Antibody mutations against a bacterial MIP18 family-like protein

A glutamine on a helix near the target's C-terminus makes hydrogen bonds to three light-chain residues of the starting antibody Fv. The target is a bacterial MIP18 family-like domain-containing protein. Nothing here is measured: structures and binding effects alike are computed predictions.

Target sequence: MSGLQINEAGSRTRPTRDALIEALCTVYDPEIPVNIYDLGLIYRLEVDAEGKVEVDMTLTAPACPVAGTLPHEVGRVIDAVPGVTDATIRLVWQPPWNQERMSDEAKFQLGLL

Starting design: VH: QVQLQESGPGLVKPSETLSLTCTVSGFSISSSSRHWVRQAPGKGLEWLGVIAEDGNTYYNTPFTSRLTISVDTSKNQFSLKLSSVTAADTAVYYCARSELQALDHWGQGTLVTVSS VL: EIVLTQSPDFQSVTPKEKVTITCRASQSVGNHLHWYQQKPDQSPKLLIKHATTLQSGIPSRFSGSGSGTDFTLTINSLEAEDAATYYCQQSKSRLSTFGQGTKLEIK

Here is the predicted structure of the unmutated complex.
Amino acid sequence: MSGLQINEAGSRTRPTRDALIEALCTVYDPEIPVNIYDLGLIYRLEVDAEGKVEVDMTLTAPACPVAGTLPHEVGRVIDAVPGVTDATIRLVWQPPWNQERMSDEAKFQLGLL
Amino acid sequence: QVQLQESGPGLVKPSETLSLTCTVSGFSISSSSRHWVRQAPGKGLEWLGVIAEDGNTYYNTPFTSRLTISVDTSKNQFSLKLSSVTAADTAVYYCARSELQALDHWGQGTLVTVSS
Amino acid sequence: EIVLTQSPDFQSVTPKEKVTITCRASQSVGNHLHWYQQKPDQSPKLLIKHATTLQSGIPSRFSGSGSGTDFTLTINSLEAEDAATYYCQQSKSRLSTFGQGTKLEIK
């Protein structure tokens, strides 16, 4: 199949964790030139057997002016991953984000290594 | 205002060490890394290496055995030493500063010729 | 090593025309791709940072686009002073690299 996926997990096309992470890596913080996954903004990423995805995410600051737009962008990129049937994006504030949550890649890009 | 200026000998003999210094001013911001880039006559830009804020250095692969980048904070200077030079090391050498990894300030460049 | 391949190597262009220069990375660099302009006997000058962000002081006729492996620098209406060599640079890796350069000349 052209565009058709294989049986079992493939025919119901349950999204892979790697594909979801790749999608999250395409979303950038509007002020920090690093993707939100490498910034450590994703606190929880789960997918169930039906392809329903739950994302708990945060922002770098509680008063961030993009609090409404960034989660919406995350929802759009997750919804576009093959096999996703539903996506729930929750903005959470505990624990508060700090620079230690960034990947080594993000720390490098920001000059912290 | 950020300024960088290269200084050092313009002529170096083969097999000797090329040594350059970059003098900086206006670095009141804490998020900067310091780079060396060179350009052989008529050729493109070649990244040589960086010394990060924490003092760690990273060198382009062909230069790992010959290149040393160091900093002297008391003089607001960082330097380049390239050992065992040949005619292929003839180039204009630039120092540059990065902010968030973009090279936003460059020195004017200094030509170093390797010739007997 | 991440290799950046620019296209074209050289282009002769007429003022007021739209010019595009491409940069292709051998592997994904995300948005960690920067564009520089270098006029003869001058230091390079940063034009575009992080693929799309115009550096302060750069005319708005310059723009950047792309992500991952394919990037484009666009000059919407070429001016005579835009005759220069243009380089892309990736900073995804600690070992940064430049593209080979694209020389623009005015017809």

Numbering runs sequentially along each chain. Antibody residues are labelled heavy-chain or light-chain, and all others belong to the target. The baseline is the best design so far.

1. Problem: Light-chain His32, in CDR-L1, lies against Gln109 and hydrogen-bonds to it. Is light-chain His32Asn expected to increase affinity? Solution: No, a decrease is expected. The complex cannot be modelled reliably, but asparagine may be too short to replace the ring.

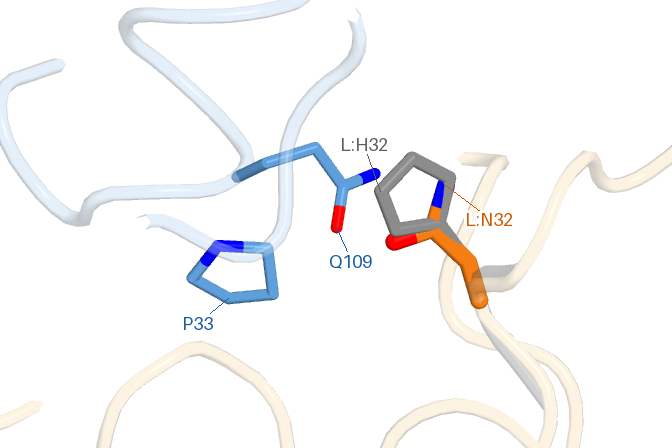
Light-chain His32Asn overlaid on the baseline pose, with the old side chain gray, the new orange, and target Pro33 and Gln109 blue. Only one of the repeated predictions is pictured each time, with dashes for its possible hydrogen bonds; a bond that most other predictions lack is treated as absent in the text.

2. Problem: Heavy-chain Glu53 (CDR-H2) grazes Gly111, while heavy-chain Gln101 (CDR-H3) contacts Phe108 and Gln109 and hydrogen-bonds to the Phe108 backbone. Do heavy-chain Glu53Ser and Gln101Leu strengthen or weaken the complex? Solution: They are predicted to weaken it. No dependable pose emerges. Leucine cannot supply that hydrogen bond, though either mutation could be responsible.

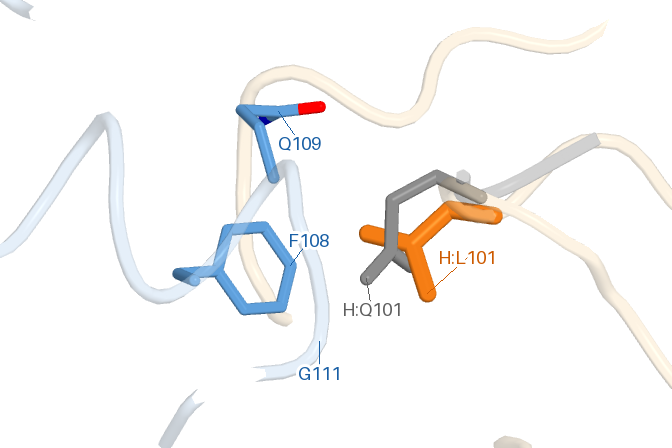
Heavy-chain Gln101Leu overlaid on the baseline pose, near target Phe108 and Gln109.

3. Problem: Light-chain Asn31 (CDR-L1) touches Tyr28 and bonds to it through its own backbone. How would affinity compare with light-chain Asn31Ala plus heavy-chain Gln101Tyr, which replaces the glutamine against Phe108 and Gln109? Solution: Predicted affinity is lower. The pose is uncertain; tyrosine might crowd the helix, or alanine might cover too little of Tyr28.

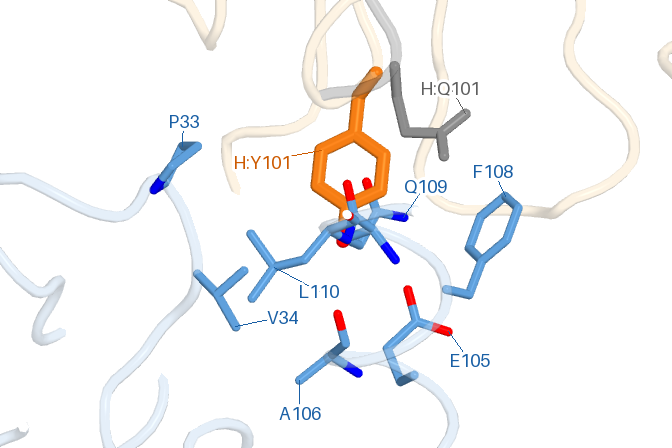
Heavy-chain Gln101Tyr overlaid on the baseline pose, near target Phe108, Gln109 and Leu110.

4. Problem: Is light-chain Asn31Ile, replacing the asparagine against Tyr28, expected to increase affinity? Solution: Yes, an increase is expected, and it joins the baseline. Isoleucine loses the hydrogen bond but reaches both Tyr28 and Pro33, whose rings probably suit a nonpolar neighbor.

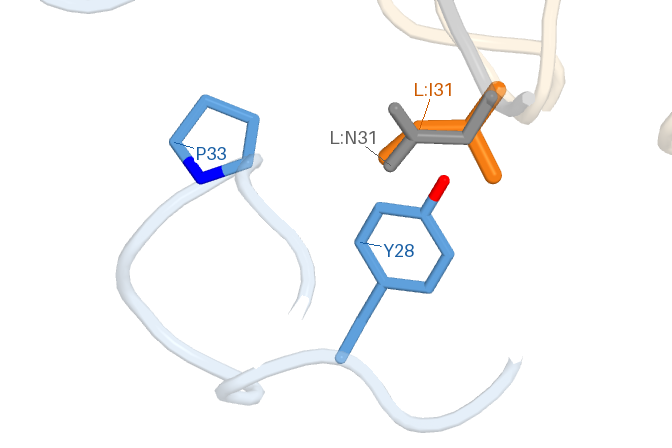
Light-chain Asn31Ile with target Tyr28 and Pro33.

5. Problem: Heavy-chain Glu53 brushes Gly111, and light-chain Gly30 (CDR-L1) brushes Tyr28. Do heavy-chain Glu53Gln and light-chain Gly30Ala strengthen or weaken the complex? Solution: They strengthen the modelled complex, and both are kept. The contacts stay marginal and do not explain the gain.

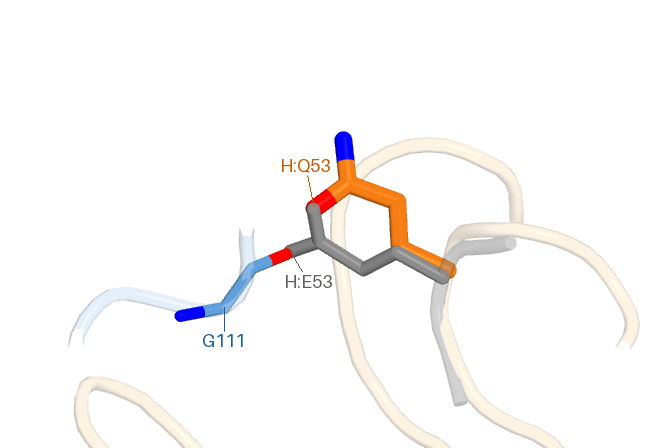
Heavy-chain Glu53Gln beside target Gly111.

6. Problem: Heavy-chain Leu100 (CDR-H3) rests on Pro33 and Leu110. Imagine the baseline with only heavy-chain Leu100Phe added: how would affinity compare? Solution: Predicted affinity is higher, and phenylalanine stays. It keeps both partners, perhaps filling this hydrophobic patch better. Elsewhere, heavy-chain Ala52 gains contact with Leu113, while heavy-chain Gln53 meets Leu112 and forms a backbone-to-backbone hydrogen bond with Gly111.

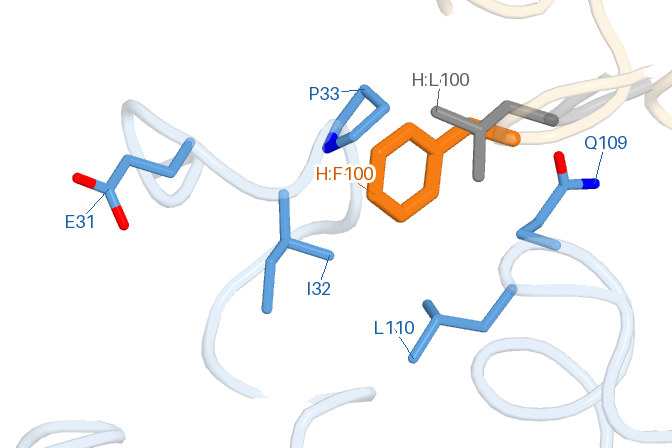
Heavy-chain Leu100Phe with target Pro33 and Leu110.

7. Problem: Heavy-chain Ser33 (CDR-H1) skims Gly111, and heavy-chain Ala52 contacts Leu113. Are heavy-chain Ser33Arg and Ala52Val expected to increase affinity? Solution: No, a large decrease is expected. Arginine reaches Phe108 and Gly111 and hydrogen-bonds to the Leu113 backbone, while valine retains Leu113. However, heavy-chain Gln53 loses its Gly111 bond and Leu112 contact, and heavy-chain Asp54 loses Leu113. The added bulk may push CDR-H2 off the target's tail.

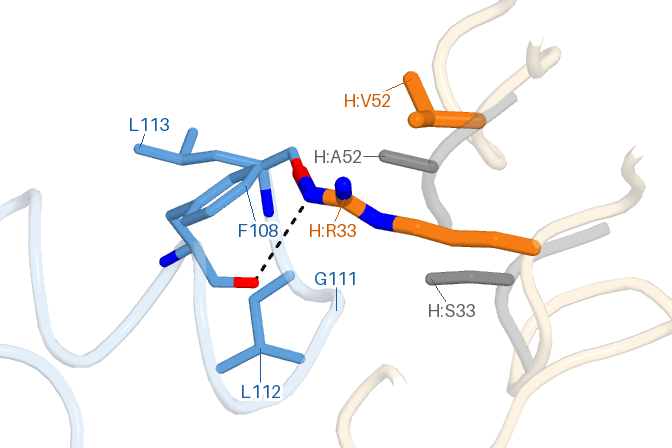
Heavy-chain Ser33Arg and Ala52Val with target Phe108, Gly111, Leu112 and Leu113.

8. Problem: Does light-chain His32Ile, replacing the histidine bonded to Gln109, strengthen or weaken the complex? Solution: It is predicted to weaken it greatly. No reliable pose is available, but isoleucine has no polar side-chain group, so Gln109 presumably loses a hydrogen-bond partner.

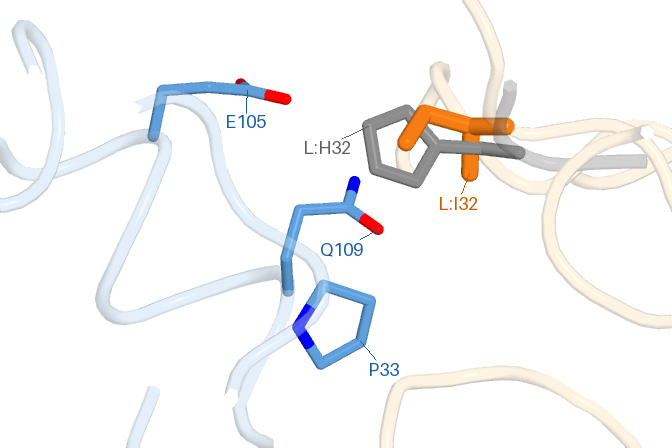
Light-chain His32Ile with target Pro33, Glu105 and Gln109.

9. Problem: Light-chain Ser93 (CDR-L3) only just reaches Phe108. How would affinity compare with light-chain Ser93Arg? Solution: Predicted affinity is roughly unchanged, so the baseline stands. Arginine also only grazes Phe108, suggesting a peripheral position, although heavy-chain Ala52 and Tyr58 lose their packing against Leu113.

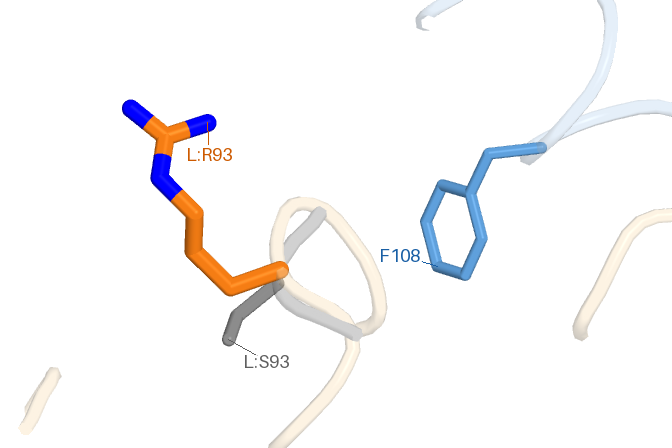
Light-chain Ser93Arg beside target Phe108.

10. Problem: Light-chain Ile31 sits against Tyr28 and Pro33. Is light-chain Ile31Trp expected to increase affinity? Solution: No, a large decrease is expected. The antibody can no longer be placed with confidence. Tryptophan is hydrophobic too, but its double ring is probably too bulky here.

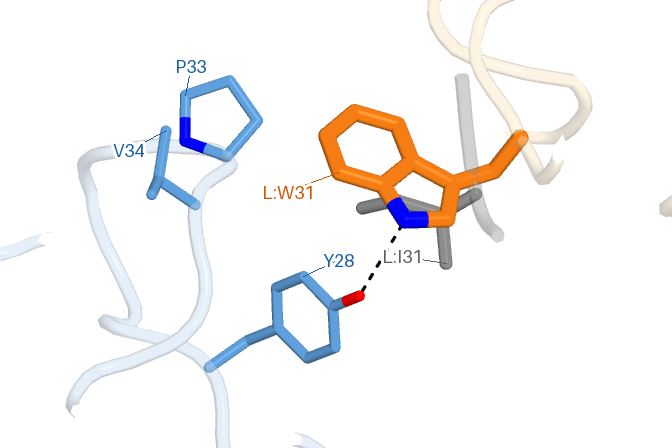
Light-chain Ile31Trp with target Tyr28, Pro33 and Val34.

11. Problem: Does light-chain Ile31Gln, at the same contact with Tyr28 and Pro33, strengthen or weaken the complex? Solution: It weakens the modelled complex. Like the original asparagine, glutamine meets Tyr28 but misses Pro33, suggesting that an amide suits this patch less well than a branched hydrocarbon.

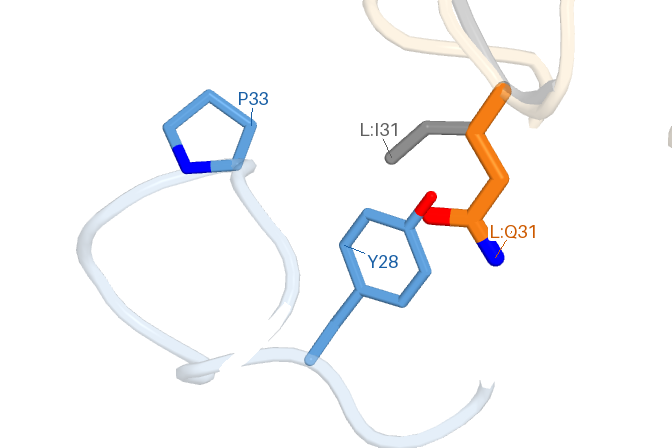
Light-chain Ile31Gln with target Tyr28 and Pro33.

12. Problem: Heavy-chain Tyr58 (CDR-H2) leans on Leu113. Imagine a version differing only by heavy-chain Tyr58Phe: how would affinity compare? Solution: Computed affinity is comparable, and tyrosine stays. Phenylalanine touches Leu113 only lightly, so neither the hydroxyl nor the closer contact seems essential.

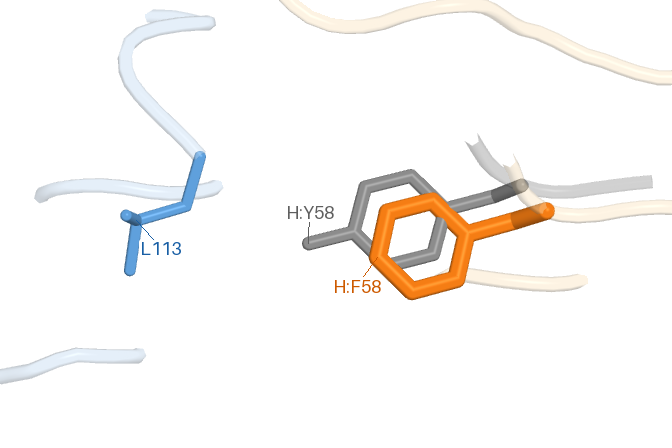
Heavy-chain Tyr58Phe beside target Leu113.

13. Problem: Heavy-chain Phe100 covers Pro33 and Leu110, and light-chain Arg94 (CDR-L3) lies against Phe108. Are heavy-chain Phe100Leu and light-chain Arg94Lys expected to increase affinity? Solution: No, a decrease is expected. Both keep their partners and light-chain Lys92 gains packing against Glu105, but the CDR-H2 contacts acquired in trial 6 disappear. That trial tested phenylalanine alone, making its removal the likelier cause.

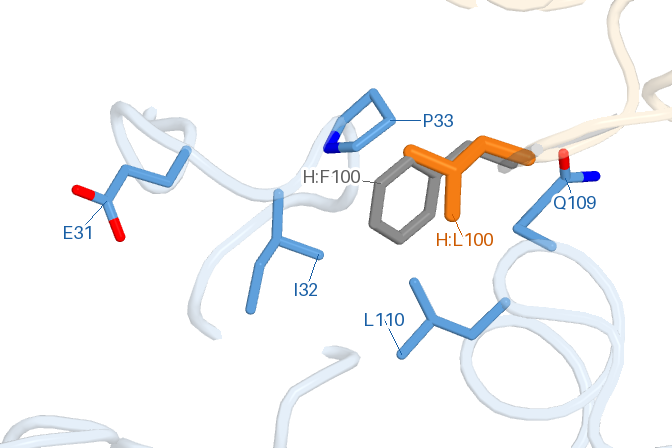
Heavy-chain Phe100Leu with target Pro33 and Leu110.

14. Problem: Heavy-chain Gln53 contacts Gly111 and Leu112, and heavy-chain Gln101 contacts Phe108 and Gln109; each hydrogen-bonds to the target's backbone. Do heavy-chain Gln53Trp and Gln101Leu strengthen or weaken the complex? Solution: They are predicted to weaken it. Tryptophan merely brushes Gly111, while leucine preserves the helix packing. Both hydrogen bonds vanish, and either loss could matter.

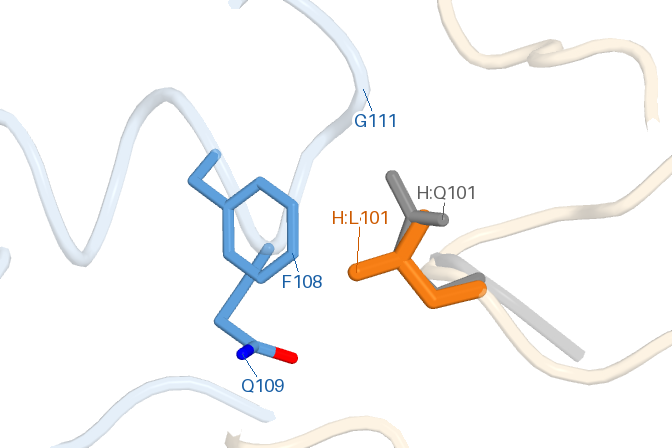
Heavy-chain Gln101Leu with target Phe108, Gln109 and Gly111.

15. Problem: How would affinity compare if light-chain Arg94Gln replaced the arginine against Phe108? Solution: Predicted affinity is about the same, and arginine stays. Glutamine maintains the contact, which apparently needs no positive charge.

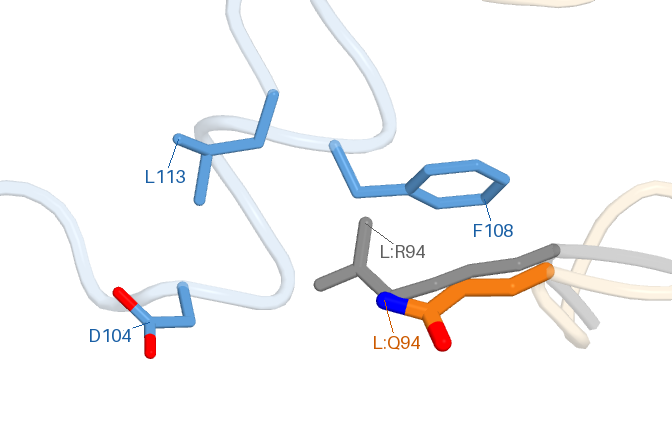
Light-chain Arg94Gln with target Asp104, Phe108 and Leu113.

16. Problem: Heavy-chain Ser33 grazes Gly111, and heavy-chain Asn56 (CDR-H2) has no consistent target partner. Are heavy-chain Ser33Thr and Asn56Thr expected to increase affinity? Solution: Yes, an increase is expected, and both enter the baseline. The threonines only skim Gly111 and Leu113, respectively, but heavy-chain Tyr58 now reaches Phe108 and light-chain Arg94 forms a salt bridge with Glu105. The benefit may be indirect and cannot be assigned to either mutation alone.

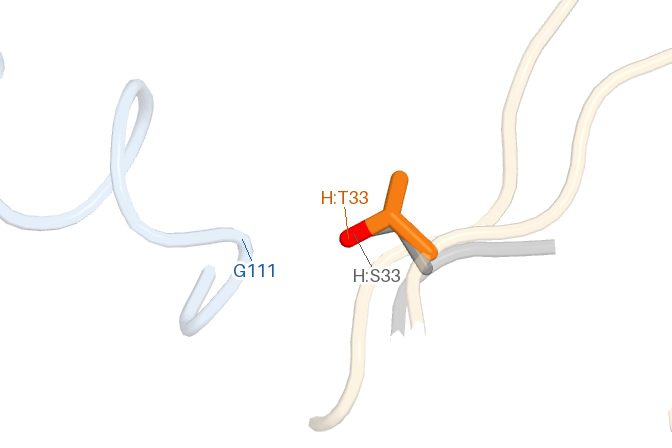
Heavy-chain Ser33Thr beside target Gly111.

17. Problem: Heavy-chain Gln101 lies against Phe108 and Gln109, bonding to the former's backbone. Does heavy-chain Gln101Gly strengthen or weaken the complex? Solution: It weakens the modelled complex. Only a faint Gln109 contact survives, so this single mutation suggests that the glutamine side chain itself contributes.

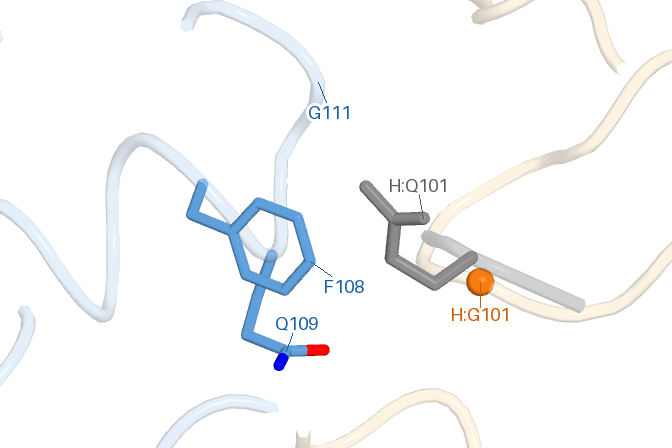
Heavy-chain Gln101Gly with target Phe108, Gln109 and Gly111.

The best design comes from trial 16 and is predicted to bind far better than the start. It carries heavy-chain Ser33Thr, Glu53Gln, Asn56Thr and Leu100Phe, plus light-chain Gly30Ala and Asn31Ile.

Final design: VH: QVQLQESGPGLVKPSETLSLTCTVSGFSISSSTRHWVRQAPGKGLEWLGVIAQDGTTYYNTPFTSRLTISVDTSKNQFSLKLSSVTAADTAVYYCARSEFQALDHWGQGTLVTVSS VL: EIVLTQSPDFQSVTPKEKVTITCRASQSVAIHLHWYQQKPDQSPKLLIKHATTLQSGIPSRFSGSGSGTDFTLTINSLEAEDAATYYCQQSKSRLSTFGQGTKLEIK

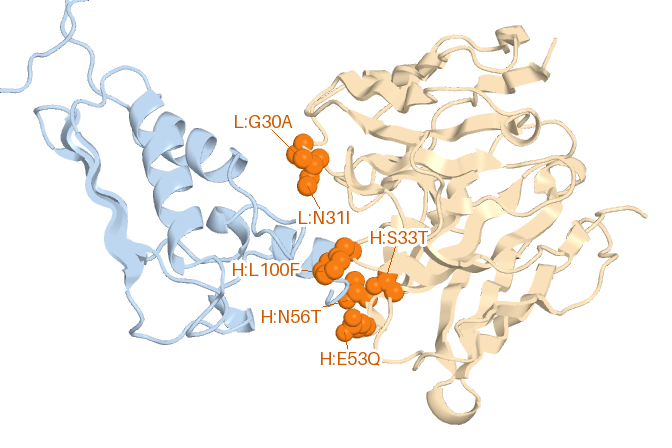
The final complex, with the target pale blue, the antibody pale orange and side chains that differ from the start as orange spheres.

What does this target want? Around Pro33, the predictions favor hydrophobic side chains of suitable size: isoleucine at light-chain 31, reaching Tyr28, and phenylalanine at heavy-chain 100, reaching Leu110. Along the helix they favor polar partners, with light-chain His32 and the light-chain Ser91 backbone bonding to Gln109, and heavy-chain Gln101 bonding to the Phe108 backbone. At the tail, they favor keeping heavy-chain Gln53 and Asp54 close enough for backbone hydrogen bonds with Gly111 and Leu112.

The predictions tolerate phenylalanine at heavy-chain 58, arginine at light-chain 93 and glutamine at light-chain 94, at least before the threonines are added. They disfavor replacing light-chain His32 or heavy-chain Gln101, putting an amide or tryptophan at light-chain 31, and combining arginine at heavy-chain 33 with valine at heavy-chain 52.